Researcher: The target is a DUF3253 domain-containing protein from Devosiaceae.

Target sequence: MRKPNQTERNALAMVKRCGGSYCPSQDACAEPFIMDTLNGLVRKKYLSVSAEDGAPPMFKLTAYGEREAVNG

Starting nanobody, numbered sequentially along the chain: QVQLVESGGGSVQAGGSLRLSCAASGSVSSIDYMGWFRQAPGKEREGVAALRTDDGSTYYANSVKGRFTVSLDNAKNTVYLQMNSLKPEDTALYYCAAIVFGPGGYRKYKVHSYWGQGTQVTVSA

Computed backbone of the complex, before any changes:
Amino acid sequence: MRKPNQTERNALAMVKRCGGSYCPSQDACAEPFIMDTLNGLVRKKYLSVSAEDGAPPMFKLTAYGEREAVNG
Amino acid sequence: QVQLVESGGGSVQAGGSLRLSCAASGSVSSIDYMGWFRQAPGKEREGVAALRTDDGSTYYANSVKGRFTVSLDNAKNTVYLQMNSLKPEDTALYYCAAIVFGPGGYRKYKVHSYWGQGTQVTVSA
């Protein structure tokens, strides 16, 4: 499993600054572009994602994501 | 801060091509994505194409896949949008954007977005 690259580390730090959870729909202008990075972090198990029917997705740091987040 | 300057817009007939350019200056090393949005009259602004600066990964809206190509010249900090096989529905004001995951200044927004002034693209039937 590949370690996070710089963009992925920047995104993890951003989620940590948000208190460990982040909802991309709150950044609607950026949302279509940043989803690739967030979904990649879910595949690498640094984030988890949840959504109920009709609700926007919420990304959360895993324990592994917490260890990888820097100055977040 | 990041400043963006767009160029290359204009009018063409359907089937034609245009190339947009966007030069970035300022704190360019902090940029995580560069890309293009567009807004047509009476429609909401939509993401068109973007490039992740660290690995060159690209995003394209479904409506432009196969016709538009985004590219980055790192030496010039310039992102390009090559638009081929243009259709009247591509008519819009096209904005260059830079997206930064760095510390957010806005409570509502967790990323920073920087925008150019926009360049008009008009495609006649």

All structures and binding outcomes here come from computation, and none has been measured.

What happens with tyrosine in place of the binder's Asp54?

Modeller: The variant is predicted to bind far worse, so the starting design remains the reference. Asp54, in CDR2, hydrogen-bonds to the target's Asn5 and Thr7. With tyrosine, the nanobody has no reliable placement on the target. A bulky ring probably cannot reproduce the bonds made by a short carboxylate.

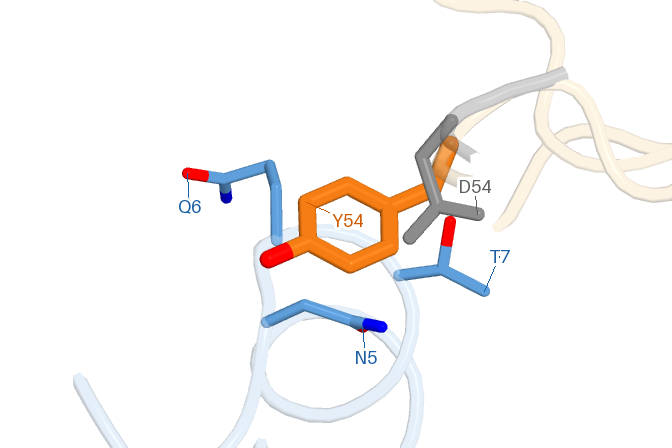
Tyrosine in place of Asp54, overlaid on the reference pose near Asn5, Gln6 and Thr7, with the old side chain gray, the new one orange and target residues blue. These views use one predicted model apiece and draw its polar contacts as dashes; a bond that most other predictions lack is treated as absent in the text.

Researcher: And phenylalanine in place of Tyr109, in CDR3?

Modeller: That is predicted to be neutral, and it is not kept. The tyrosine only grazes the target's Gln26, and the phenylalanine only grazes Asp27. With so little contact in this design, the hydroxyl seems dispensable.

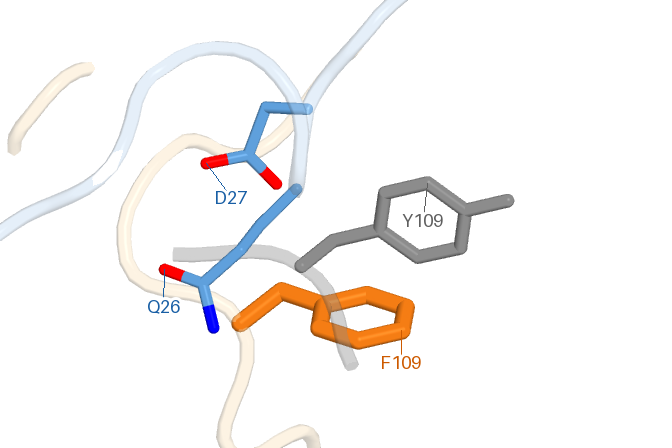
Phenylalanine in place of Tyr109, with the target's Gln26 and Asp27.

Researcher: What does asparagine in place of Gly102 do?

Modeller: Predicted affinity increases, and this variant becomes the reference. The glycine, in CDR3, offers only a backbone hydrogen bond to the target's Arg17. Asparagine also bonds to Arg17 and additionally rests against the target's Asn10. A small amide plausibly suits this polar spot, adding contact without much bulk.

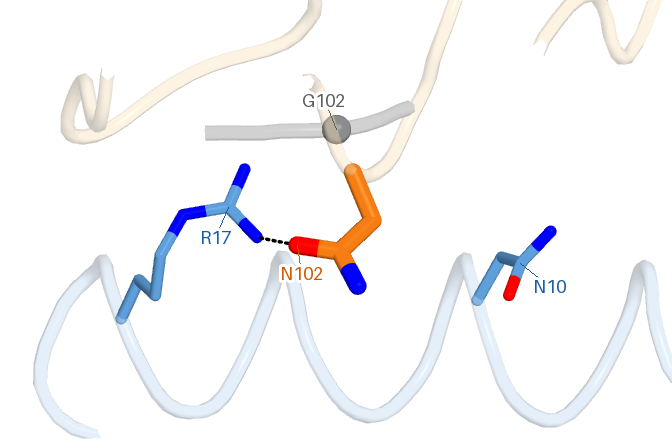
Asparagine in place of Gly102, with the target's Asn10 and Arg17.

Researcher: With Asn102 carried forward, how about arginine in place of its neighbor Pro103?

Modeller: It is computed to be unfavorable, so proline stays. Pro103 makes only glancing contact with the target's Arg17, yet the variant yields no trustworthy complex. Proline may help shape the loop, or the added positive charge may be repelled by Arg17. The contacts cannot separate these possibilities.

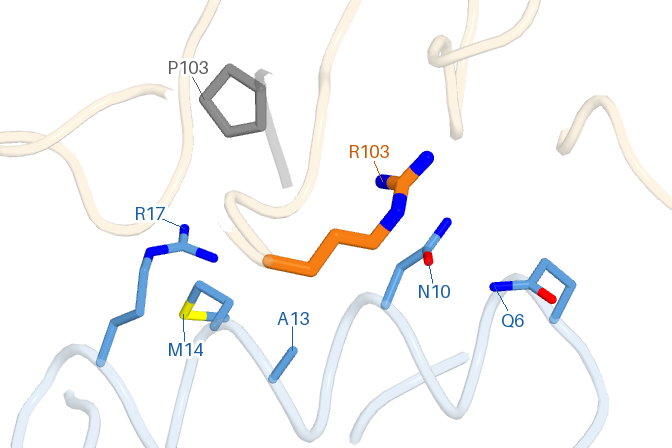
Arginine in place of Pro103, overlaid on the reference pose near the target's Gln6, Asn10, Ala13, Met14 and Arg17.

Researcher: Further along CDR3, what about serine in place of Gly105?

Modeller: Predicted affinity is essentially unchanged. Neither residue has a consistent contact with the target, so a small hydroxyl side chain apparently has nothing to engage. The reference keeps its glycine.

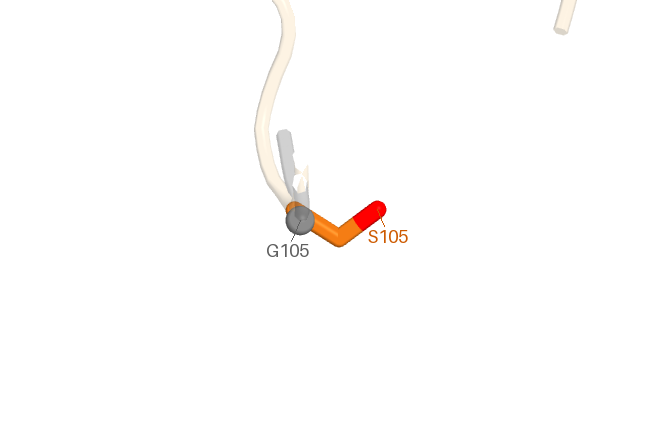
Serine in place of Gly105, with no target residue close enough to be drawn.

Researcher: How does aspartate in place of the binder's Tyr59 fare?

Modeller: It is predicted to diminish binding sharply and is dropped. Tyr59, in CDR2, lies against the target's Phe33, and with aspartate the binding geometry becomes uncertain. The likely cost is exchanging a broad aromatic surface for a short, charged group that prefers water to a hydrophobic ring.

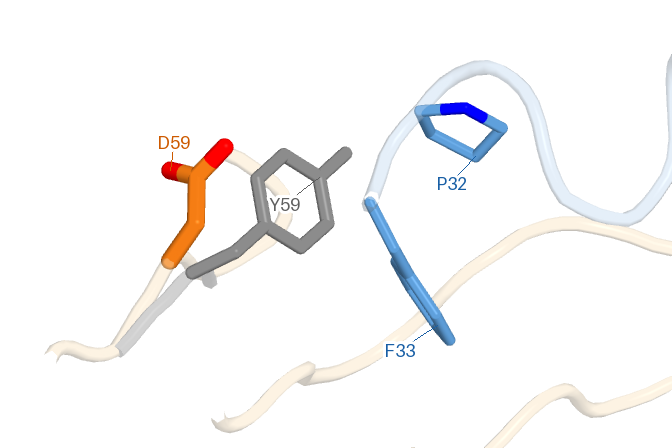
Aspartate in place of Tyr59, overlaid on the reference pose near the target's Pro32 and Phe33.

Researcher: What about phenylalanine in place of Tyr109 again, now with Asn102 present?

Modeller: This time the mutation is predicted to be strongly deleterious, and tyrosine stays. In the current reference, Tyr109 sits against the target's Cys18, while the phenylalanine variant has no dependable pose. Asn102 may have shifted the loop so that the hydroxyl matters, though no hydrogen bond from it is evident to explain the loss. A mutation that looks harmless in one background needs another look in the next.

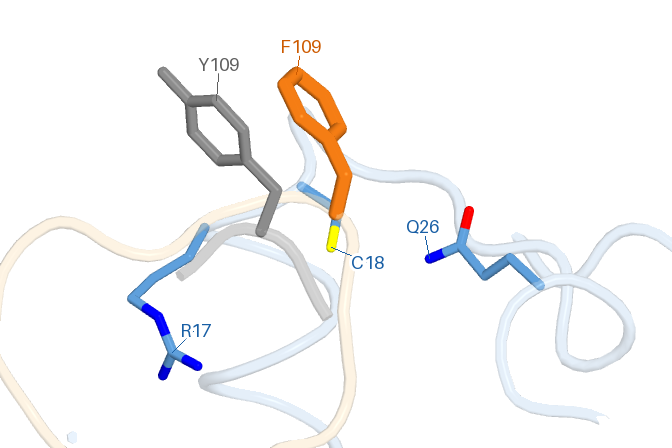
Phenylalanine in place of Tyr109, with the target's Arg17, Cys18 and Gln26.

Researcher: In CDR1, what follows from glycine in place of Tyr33?

Modeller: Predicted affinity decreases greatly, leaving the reference as it is. The binder's Tyr33 nestles against the target's Phe33 and Ile34, and hydrogen-bonds to Thr37 and the backbone of Phe33. Tyrosine suits such a mixed surface, with a ring for the hydrophobic residues and a hydroxyl for polar partners. Glycine supplies neither, which probably explains why no convincing complex emerges.

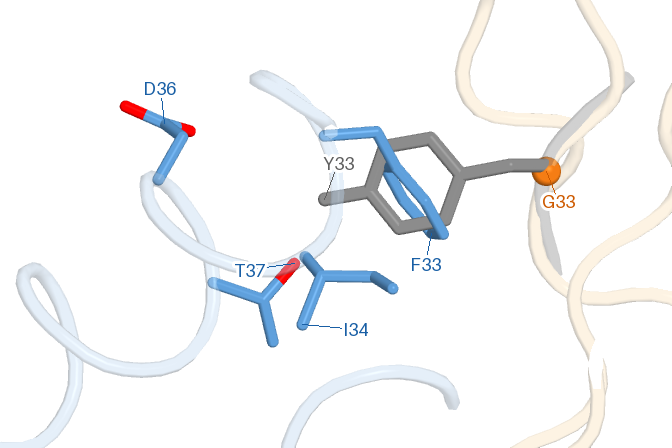
Glycine in place of the binder's Tyr33, with the target's Phe33, Ile34, Asp36 and Thr37.

Researcher: And tyrosine in place of Arg52, in CDR2?

Modeller: That is computed to be highly unfavorable and is not adopted. Arg52 forms a salt bridge with the target's Asp36, hydrogen-bonds to Thr37 and leans on Thr7. The tyrosine variant cannot be placed with confidence. A neutral, rigid ring cannot form the salt bridge and presumably lacks the flexibility to span these partners.

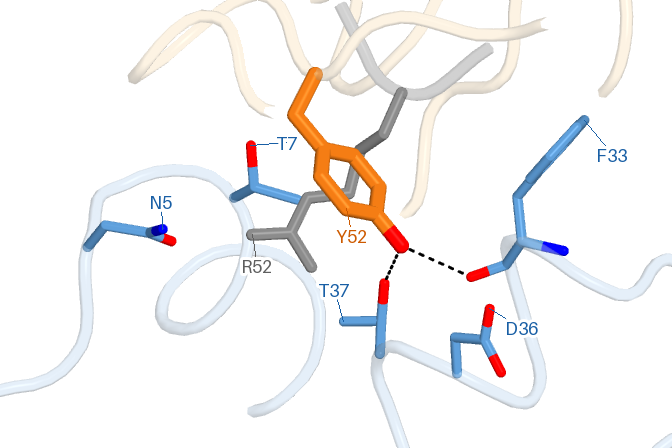
Tyrosine in place of Arg52, with the target's Asn5, Thr7, Phe33, Asp36 and Thr37.

Researcher: Returning to the binder's Asp54, what does glycine in its place do?

Modeller: This variant is predicted to bind much worse, so aspartate is retained. Glycine has no side chain to bond with the target's Asn5 and Thr7, and the pose is again unreliable. Since both a large replacement and a tiny one fare badly, crowding alone is an unlikely explanation. The aspartate's own hydrogen bonds appear to matter.

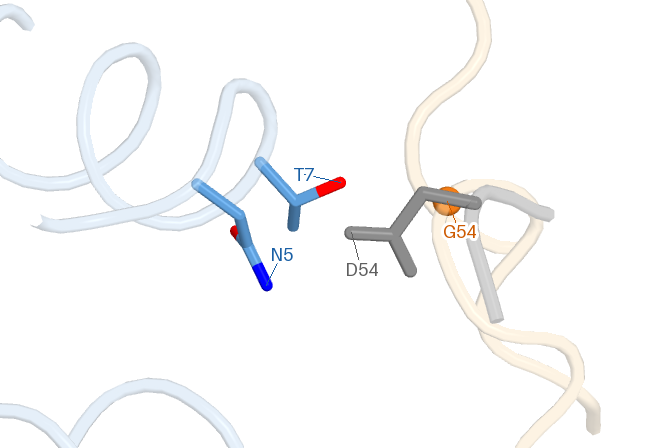
Glycine in place of Asp54, overlaid on the reference pose near the target's Asn5 and Thr7.

Researcher: What about serine in place of Gly35, in CDR1?

Modeller: The mutation is predicted to be very deleterious and is set aside. Gly35 merely brushes the target's Phe33, but serine leaves the complex poorly defined. So faint a contact doesn't explain the loss. Perhaps glycine leaves room for that ring or for neighboring binder side chains, and even serine is too large.

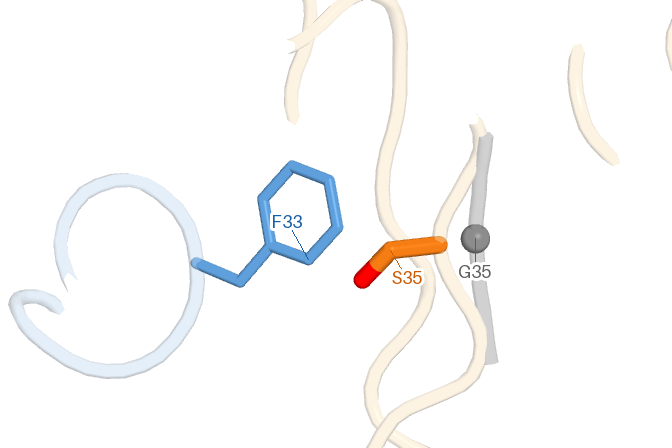
Serine in place of Gly35, overlaid on the reference pose near the target's Phe33.

Researcher: How does asparagine in place of the binder's Tyr33 compare with the reference?

Modeller: Predicted affinity decreases steeply, with no credible pose, so Tyr33 stays. Asparagine can form hydrogen bonds, but it is probably too short to reach the target's Thr37 and Phe33 backbone as tyrosine does, and it has no ring to cover Phe33 and Ile34. Together with the glycine result, this suggests that the position needs size and aromatic surface, which polarity alone cannot replace.

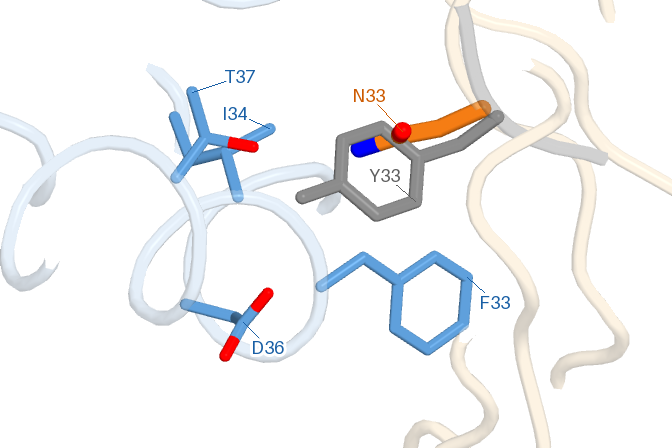
Asparagine in place of the binder's Tyr33, with the target's Phe33, Ile34, Asp36 and Thr37.

Researcher: Back in CDR3, what happens with glycine in place of Lys110?

Modeller: It is predicted to boost binding greatly, and the variant is the new reference. The lysine skims the target's Met14, Arg17, Cys18, Tyr22, Gln26 and Asp27 without engaging any firmly. Glycine makes a backbone hydrogen bond to Arg17. Next door, the binder's Tyr109 gains contact with Tyr22 and Gln26 and a hydrogen bond to the backbone of Cys23. Removing a long, positive side chain near Arg17 seems to let the loop settle closer, so much of the benefit may come through the neighbor.

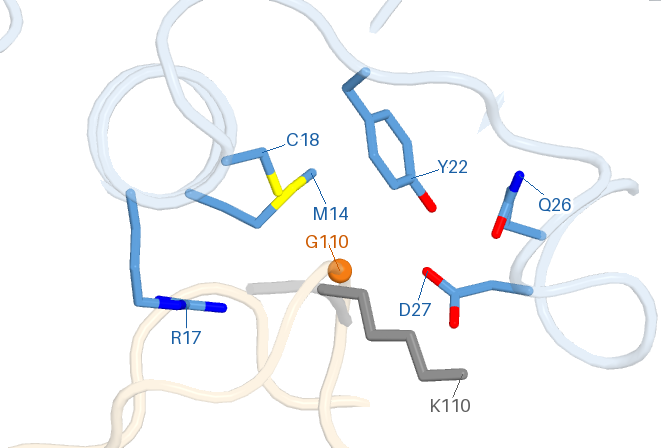
Glycine in place of Lys110, with the target's Met14, Arg17, Cys18, Tyr22, Gln26 and Asp27.

Researcher: With Asn102 and Gly110 both present, what about lysine in place of Tyr109?

Modeller: The variant is predicted to bind about as well, and the reference is unchanged. Lysine keeps the contact with the target's Cys18 but gives up those with Tyr22 and Gln26, along with the bond to the Cys23 backbone. The contacts don't explain why this costs so little. It does suggest that Tyr109's new interactions are not the main source of the gain from Gly110, and that tolerance here depends on the surrounding loop.

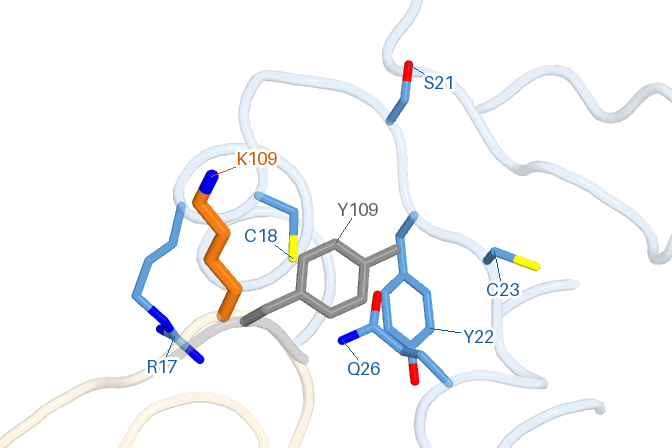
Lysine in place of Tyr109, with the target's Arg17, Cys18, Ser21, Tyr22, Cys23 and Gln26.

Researcher: And lysine in place of the binder's Phe101?

Modeller: That is predicted to diminish binding severely, so it is not kept. Phe101, in CDR3, fits among the target's helical residues Thr7, Asn10, Ala11, Met14, Ile34 and Thr37, while its backbone hydrogen-bonds to Arg17. With lysine, no well-defined complex is found. A slender, charged chain probably fills this largely nonpolar pocket poorly, and burying its charge would be costly.

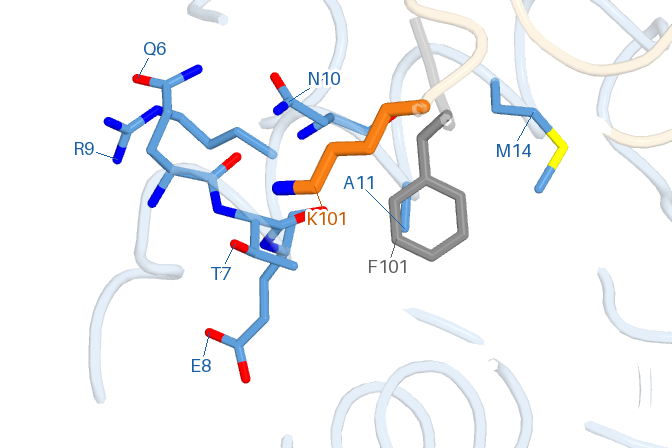
Lysine in place of Phe101, overlaid on the reference pose near the target's Gln6, Thr7, Glu8, Arg9, Asn10, Ala11 and Met14.

Researcher: What does serine in place of Tyr106, also in CDR3, do?

Modeller: The variant is predicted to bind better and takes over as the reference. Tyr106 has no lasting contact with the target, whereas serine tucks against the target's Arg17. The smaller side chain may let this stretch of loop approach more closely.

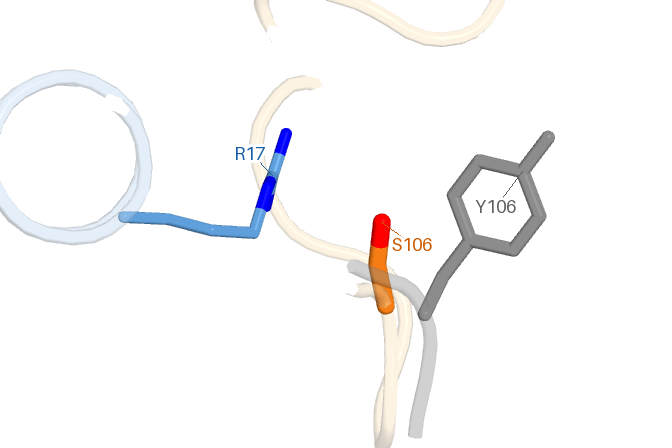
Serine in place of Tyr106, with the target's Arg17.

Researcher: On top of Asn102, Ser106 and Gly110, how about arginine in place of Val111?

Modeller: It is computed to be strongly unfavorable, and valine remains. Val111, in CDR3, sits against the target's Asp27 and bonds to it through the backbone. Arginine keeps both interactions and adds a salt bridge to Asp27, a hydrogen bond to Tyr22, and contact with Cys29 and Ile34.

Elsewhere, the binder's Asp32 gains contact with the target's Asn10, and its Tyr59 touches and hydrogen-bonds to Asp36, while Ser106 loses the target's Arg17. These changes don't readily account for the outcome. The large, charged side chain may displace the loop, and a longer list of contacts need not mean better predicted binding.

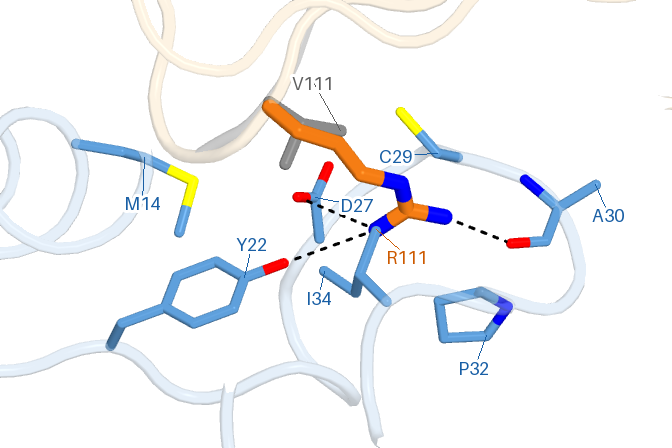
Arginine in place of Val111, with the target's Met14, Tyr22, Asp27, Cys29, Ala30, Pro32 and Ile34.

Researcher: What about valine in place of the binder's Phe101?

Modeller: Predicted affinity decreases drastically, and phenylalanine stays. The variant has no secure placement. Valine is hydrophobic but probably too short to span the pocket from the target's Thr7 and Ala11 to Met14 and Ile34. With the lysine result, this points to a need for both nonpolar character and a ring's bulk.

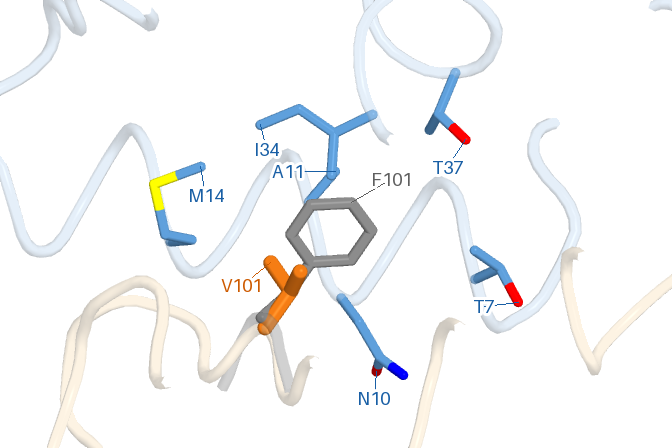
Valine in place of Phe101, overlaid on the reference pose near the target's Thr7, Asn10, Ala11, Met14, Ile34 and Thr37.

Researcher: Which design comes out best overall?

Modeller: The one with asparagine in place of Gly102, serine in place of Tyr106 and glycine in place of Lys110. It is predicted to bind far better than the starting nanobody, with a confidently modelled interface.

Its sequence: QVQLVESGGGSVQAGGSLRLSCAASGSVSSIDYMGWFRQAPGKEREGVAALRTDDGSTYYANSVKGRFTVSLDNAKNTVYLQMNSLKPEDTALYYCAAIVFNPGGSRKYGVHSYWGQGTQVTVSA

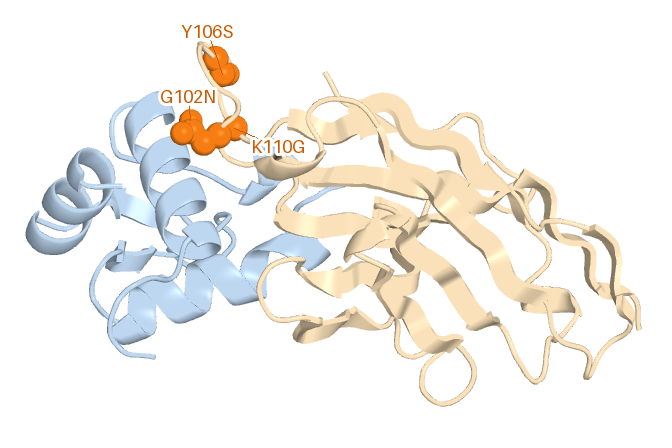
The whole final complex, with the target pale blue, the binder pale orange and the side chains that differ from the start as orange spheres.

Researcher: So what does this target want from a binder?

Modeller: The predictions favor aromatic side chains on its hydrophobic surfaces: the binder's Phe101 in the pocket by the target's Met14 and Ile34, and its Tyr33 and Tyr59 around the target's Phe33. The binder's Phe37, Ala50, Ile99 and Trp115 extend that coverage, though their importance is untested. Beside this core, they favor matched polar partners, with Arg52 facing the target's Asp36 and Asp54 facing Asn5 and Thr7.

Around the target's Arg17, they favor small, uncharged residues, namely Asn102, Ser106 and Gly110, with the CDR3 backbone supplying hydrogen bonds. Tyrosine is the safest choice at binder position 109, where tolerance varies with the background.

They disfavor shrinking or charging the core aromatics, replacing Arg52 or Asp54, enlarging Gly35, and placing long, positive side chains at binder positions 103, 110 or 111, even where a salt bridge is on offer.